User: Which surface of the target, phosphoribosylanthranilate isomerase from Cohnella, does this 64-residue minibinder cover?

Target: MTQNLFNTFIILASRLNQDLNITPLLYGSLGLELITNSQLNPQDIDVLIPEEFIQERWNDLFTLMTVLGYTLIDLREHEFLNDKIRVAFAKIEELNEFAGVDVELVKTLEHKGTEYKLLNLEQYHRVYKRSSIDGYRSIKKNNKDLEKINLIESQLRD

Starting binder: MKTANEMLDELEKIMTPEEFRKLEIIVKFYRMMGFTEEELRDVLREVAEAVENGEPGEVLKKMM

Structure prediction before any mutation:
């Protein structure tokens, strides 16, 4: 599952590189699995891209996703679906505002000529800690959410 | 029962543009981190209560 999902992301990233000159930032549990080298069973692809493709160049992104076989299923969340794979887009510029992560310090990686950005472990920790503010995670007792934070913290101690 | 998007539509009408922009950032990142629809509704109920009490800024700051 994860290898197939990563390959799906790389195909998307390649077209984002080539057609729109976007270097996407891979986020979500797929990116976390890559940086921790842990099995998290990601089901979705979460991608940060420049704000202009959410705003004035939205039609360019929409057209590319349609060519790739995706259907828009949530305009507010900029979420697309192809078969069982969901891809959601968010604005890369908001990463600093949400979690204090400077995008210029995020590493760019390459997979067979395709470029993408990936947070390091400390940067992921900052983002996940924002959602752990008291009340929401503790009330619902979602063990999978706590496991991700604990995984990150254990690896930072190593 | 209202969806998180329906709750967002309602809040957009009664929050300032800057307050709502911050809420959109929060919800977008929470979804990407794996918040369920039920968890997002809980977050949005807390924001709605803060708006009714005239103090949404403190709740938004806490969530960011």

Advisor: It covers a charged patch around target R76 and E77, a largely nonpolar stretch including Y27, L48 and F98, and an edge near S131 and Y136. The binder's second helix supplies most contacts. All structures and outcomes here come from computational predictions of the interface, not measurements.

User: Each round makes replacements in the parent, the best binder so far. Would D to N at position 9, K to R at 28, M to I at 32 and E to Q at 38 hurt its grip?

Advisor: Yes, predicted binding weakens greatly. Binder R28 forms salt bridges with target E77 and E94, but lacks the lysine's hydrogen bonds to H78 and the backbone of R76, E77 and F89. Binder I32 loses target L48 and A90, and N9 trades a salt bridge with target R76 for a hydrogen bond. Any of these could contribute.

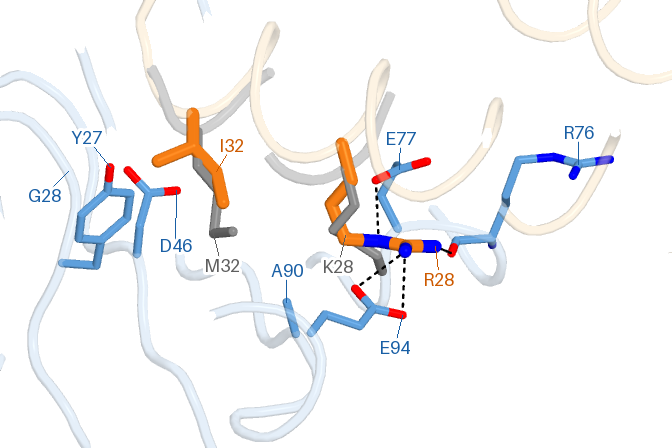
K to R at position 28 and M to I at 32 near target Y27, D46, E77 and E94, with old side chains gray, new ones orange and target residues blue. In every panel, a dashed line is a polar contact in that particular model; a bond that most other predictions lack is treated as absent in the text.

User: Say whether R to A at position 45 helps or hurts.

Advisor: Neither, by prediction, so the parent stays. Both side chains lack any lasting contact with the target.

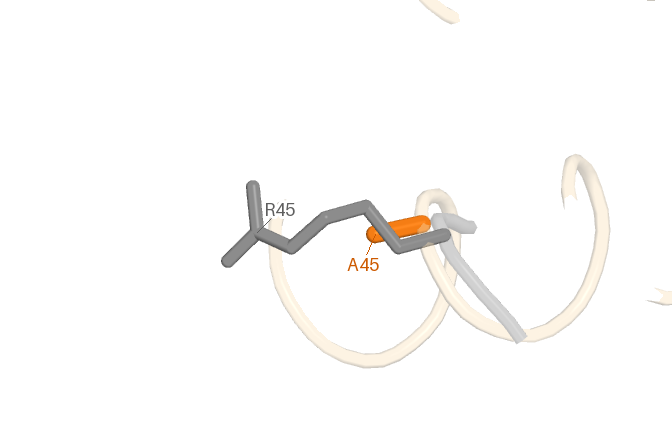
R to A at position 45, with no target residue near enough to draw.

User: Is a version with R to K at position 21, I to Y at 25, K to A at 28 and E to R at 38 a better binder?

Advisor: No, it is predicted to be far poorer, and cannot be placed reliably on the target. Alanine cannot make binder K28's hydrogen bonds, and tyrosine may crowd the spot where I25 meets target E94, E97 and F98, but their effects cannot be separated.

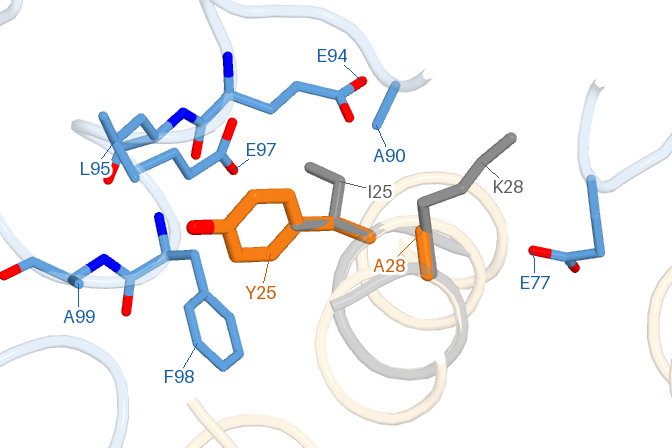
K to A at position 28 and I to Y at 25, overlaid on the parent's pose near target E77, A90, E94 and F98.

User: Would K to L at position 28 alone weaken the grip?

Advisor: Yes, severely in the prediction, leaving no dependable binding arrangement. Leucine offers nonpolar bulk but no charged tip to donate hydrogen bonds to the target backbone, which suggests that binder K28 acts as a polar anchor.

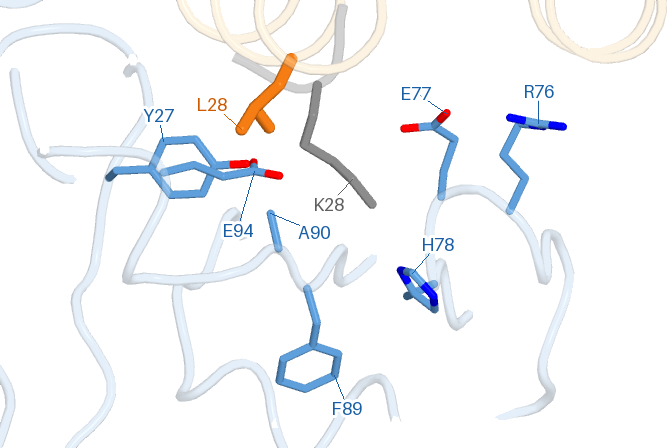
K to L at position 28, near target R76, E77, H78 and F89.

User: Do F to L at position 20, K to P at 22, R to M at 31 and E to K at 38 help or hurt?

Advisor: They hurt predicted binding badly, and the binder's placement becomes uncertain. Methionine cannot keep binder R31's salt bridge with target E77, and proline may disrupt the second helix. Neither explanation is tested alone.

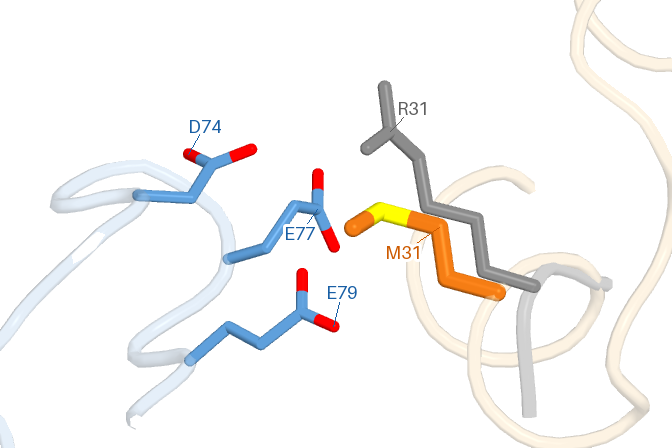
R to M at position 31, overlaid on the parent's pose near target D74, E77 and E79.

User: Does F to L at position 35 make a better binder?

Advisor: No, a poorer one is predicted. Binder F35 rests against target S131 from a loop, whereas leucine makes no stable contact. The smaller side chain probably falls short.

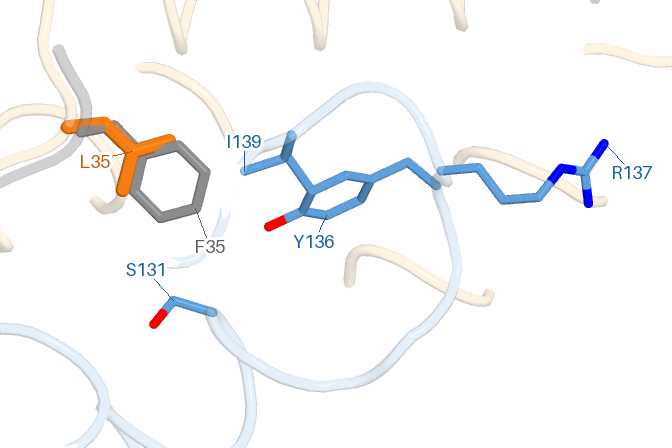
F to L at position 35, near target S131, Y136 and R137.

User: Would M to Q at position 33 hurt the grip?

Advisor: No, it is predicted to improve it, and this variant becomes the parent. Binder M33 lies against target Y27, F98, V127, Y128 and S131. Glutamine keeps both tyrosine contacts and hydrogen-bonds to Y27 and S131. Its amide apparently satisfies these hydroxyl groups, outweighing the lost nonpolar contacts.

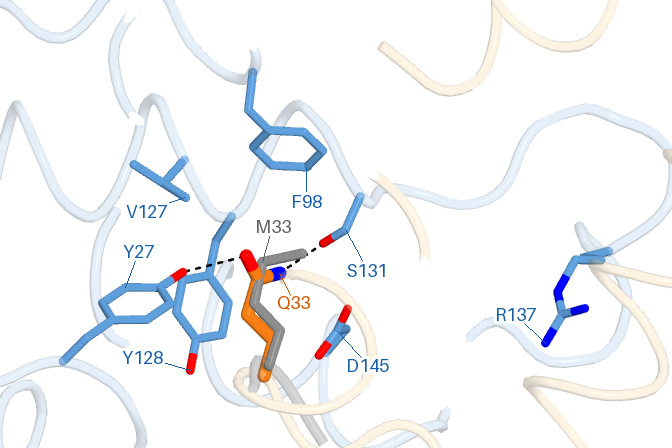
M to Q at position 33, near target Y27, Y128 and S131.

User: Say whether F to Y at position 20, K to R at 28, F to M at 29 and M to E at 63 help or hurt.

Advisor: They hurt, with a large predicted loss. Binder Y20 gains a hydrogen bond to target R76, but R28 again misses target H78 and the F89 backbone. Binder M29 keeps target Y27 and F98 while losing the ring's contacts with E94, L95 and V127. Both losses are plausible causes.

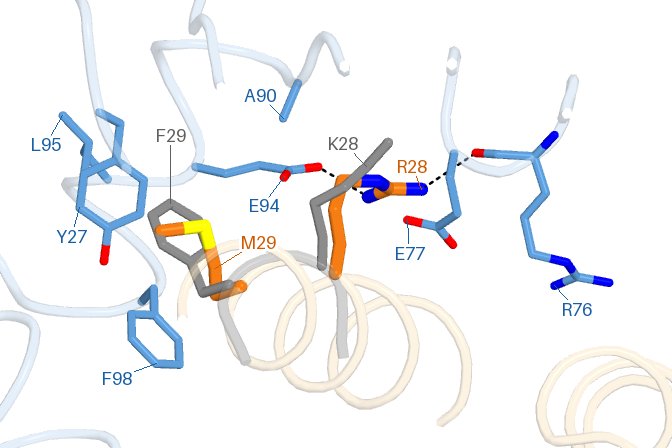
K to R at position 28 and F to M at 29, near target Y27, E77, E94 and F98.

User: Is the binder better with E to D at position 24, F to Y at 29, F to I at 35 and M to N at 63?

Advisor: No, it is predicted to be much poorer, with no trustworthy placement. The shorter binder D24 might miss target R76, and Y29 would bring a hydroxyl into a largely nonpolar site. The cause remains unresolved.

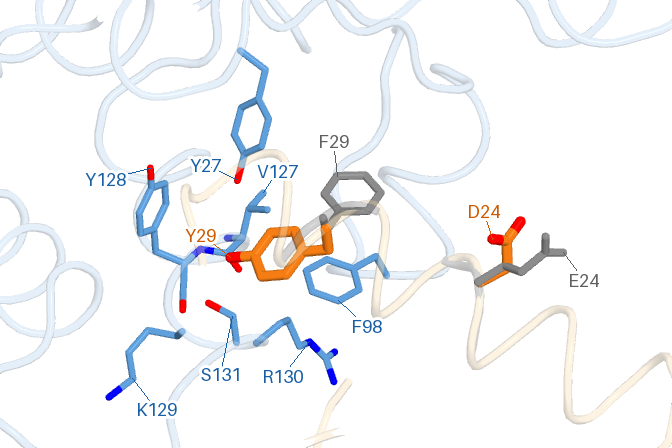
F to Y at position 29 and E to D at 24, overlaid on the parent's pose with target Y27, F98 and V127.

User: Would D to Y at position 9, K to I at 28, E to Q at 39 and D to Q at 42 weaken the grip?

Advisor: Yes, sharply in the prediction, which finds no convincing fit. The binder gives up both K28's hydrogen-bonding tip and the charge D9 pairs with target R76. Losing the lysine may suffice, judging by the lone leucine replacement.

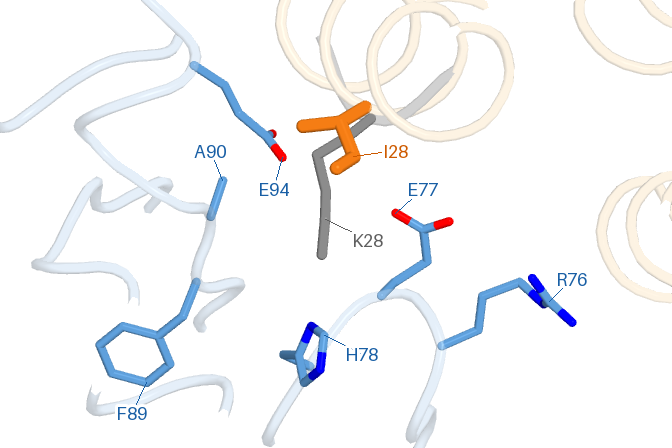
K to I at position 28, overlaid on the parent's pose near target E77, H78 and F89.

User: Do N to H at position 5, F to W at 35, G to D at 57 and K to R at 62 help or hurt?

Advisor: They help predicted binding, and all four pass into the new parent. Binder F35 touches target S131 and D145; W35 instead lies against Y136 and R137 and hydrogen-bonds to D145, as its larger ring and NH group allow. Binder H5 keeps the hydrogen bond to target D74 and adds contact with R76, while D57 and R62 have little or no contact. Tryptophan is a plausible contributor, but the gain belongs to the set.

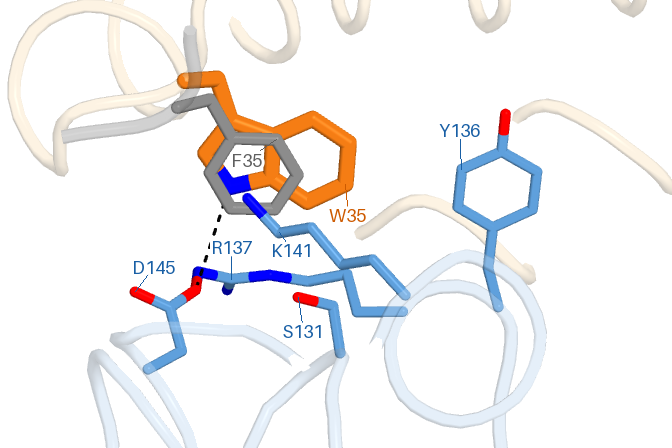
F to W at position 35, near target Y136, R137 and D145.

User: Is the P to A at position 56 version better than the parent?

Advisor: No, they are predicted to be on par, so proline stays. Neither residue engages the target. Binder M64's backbone hydrogen bond to target R130 disappears at no evident cost.

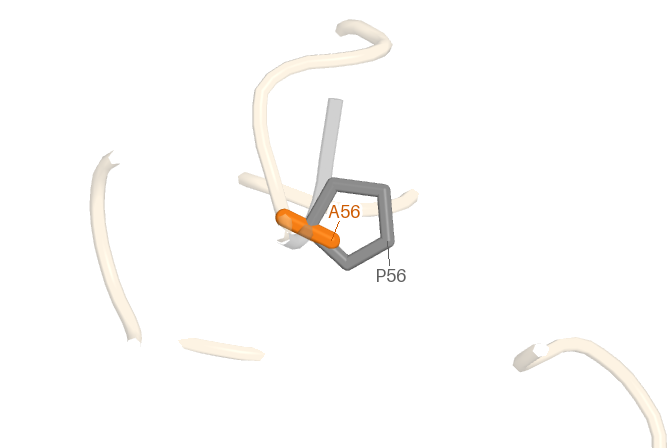
P to A at position 56, with no target residue close enough to show.

User: Would E to D at position 12, F to L at 20, Q to L at 33 and E to D at 39 hurt the grip?

Advisor: Yes, weaker binding is predicted. Binder L33 adds contacts with target F98 and V127 but loses the hydrogen bond to Y27, consistent with a preference for glutamine's polar end. However, binder H5 also loses target D74, and L8 loses R76, so the cause may lie elsewhere.

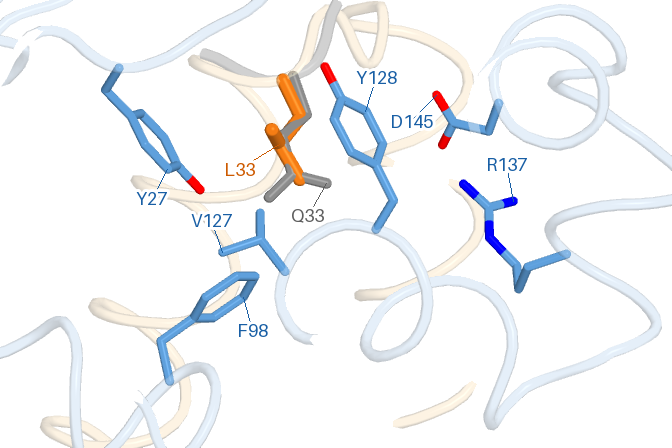
Q to L at position 33, near target Y27, F98, V127 and Y128.

User: Say whether I to F at position 25 helps or hurts.

Advisor: It hurts predicted binding greatly. Binder I25 sits against target E94 and F98; phenylalanine keeps E94 but swaps F98 for E97. The ring may fit poorly here, though this modest contact change hardly explains so large a drop.

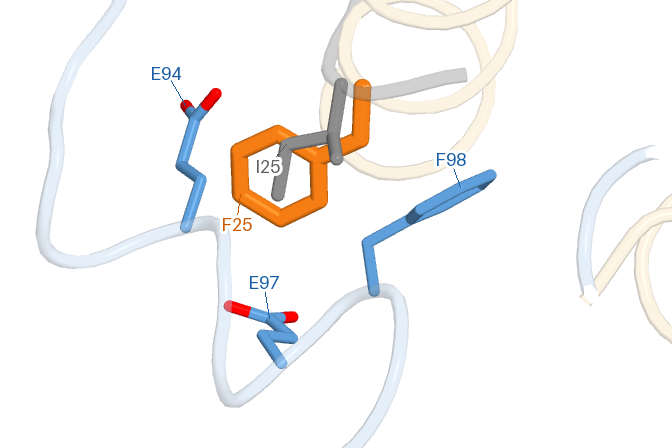
I to F at position 25, near target E94, E97 and F98.

User: Do D to N at position 9, K to L at 28, Y to T at 30 and E to R at 46 make a better binder?

Advisor: No, a far poorer one is predicted, with its position on the target in doubt. Leucine again removes the binder's lysine anchor. Binder Y30 and E46 both contact target Y136 in the parent, so replacing them may add to the damage.

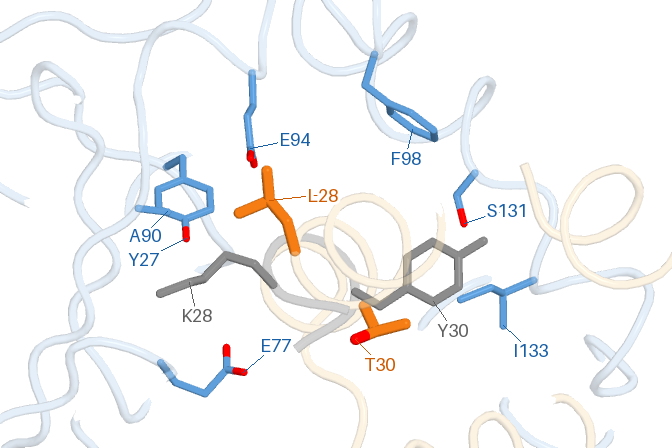
K to L at position 28 and Y to T at 30, near target E77, A90, F98 and S131.

User: Would K to M at position 28 weaken the grip?

Advisor: Yes, the predicted loss is large, and no reliable complex emerges. Methionine is long and flexible like lysine but lacks its ammonium group, so shape alone seems insufficient. Since variants with charged arginine also fare badly, precise hydrogen-bond geometry probably matters too.

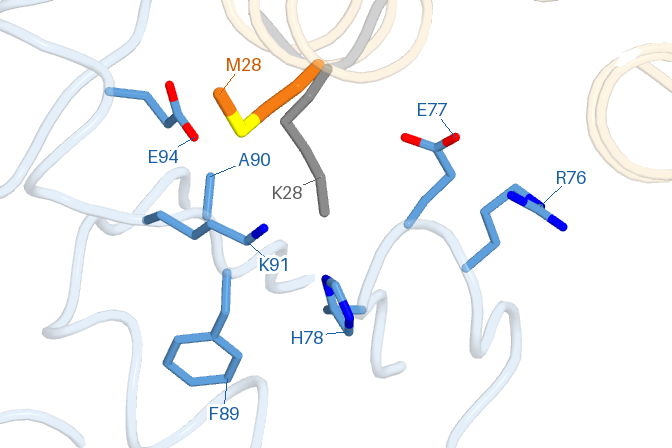
K to M at position 28, near target E77, H78, F89 and A90.

User: Do Y to Q at position 30, Q to M at 33, W to F at 35 and R to H at 62 help or hurt?

Advisor: They hurt predicted binding severely, and the binder shifts on the target. Binder Q30 and F35 lack their predecessors' contacts with target Y136 and R137, and M33 loses the hydrogen bond to Y27. Binder K28 also loses the target F89 backbone, so the disturbance appears to spread.

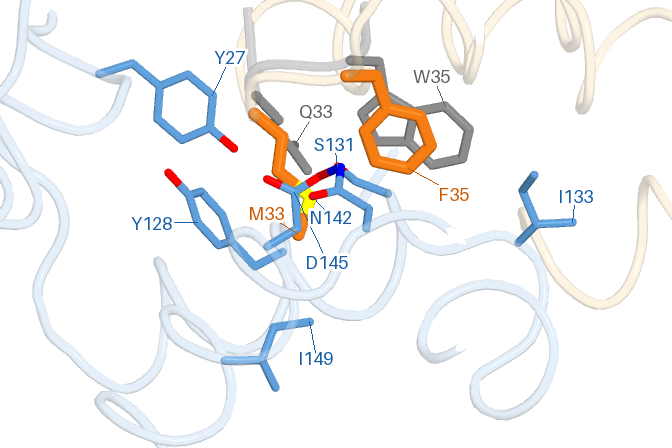
Q to M at position 33 and W to F at 35, near target Y27, Y128, S131 and D145.

User: Which design is best overall, and what does this target want?

Advisor: The best carries M to Q at position 33, N to H at 5, F to W at 35, G to D at 57 and K to R at 62. It is predicted to bind better than the start, with a confidently modelled interface.

Final binder: MKTAHEMLDELEKIMTPEEFRKLEIIVKFYRMQGWTEEELRDVLREVAEAVENGEPDEVLKRMM

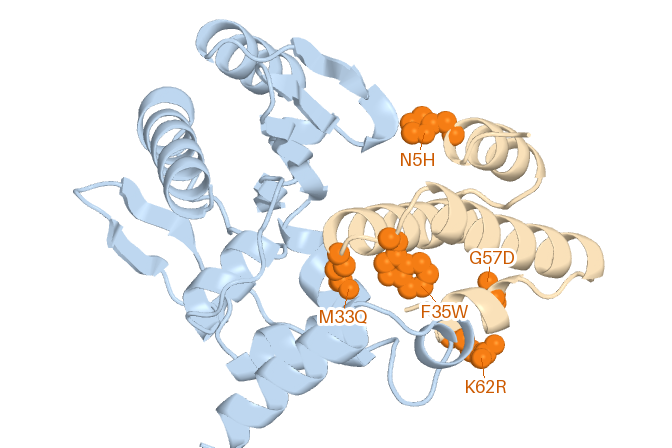
The final complex, with the target pale blue, the binder pale orange and side chains that differ from the start as orange spheres.

The predictions favor lysine at binder position 28, hydrogen-bonding to target H78 and the E77 and F89 backbone. They favor isoleucine at 25 against target F98, glutamine at 33 bonding to target Y27, and a large aromatic at 35, with tryptophan reaching target Y136, R137 and D145.

With less direct evidence, they favor keeping binder F29, Y30 and M32 against the nonpolar stretch, acidic D9 and E24 beside target R76, and basic R21 and R31 beside target E97 and E77. Binder positions 45 and 56 tolerate alanine. The predictions argue against replacing the lysine at 28, putting a bulky ring at 25, or shrinking the side chain at 35.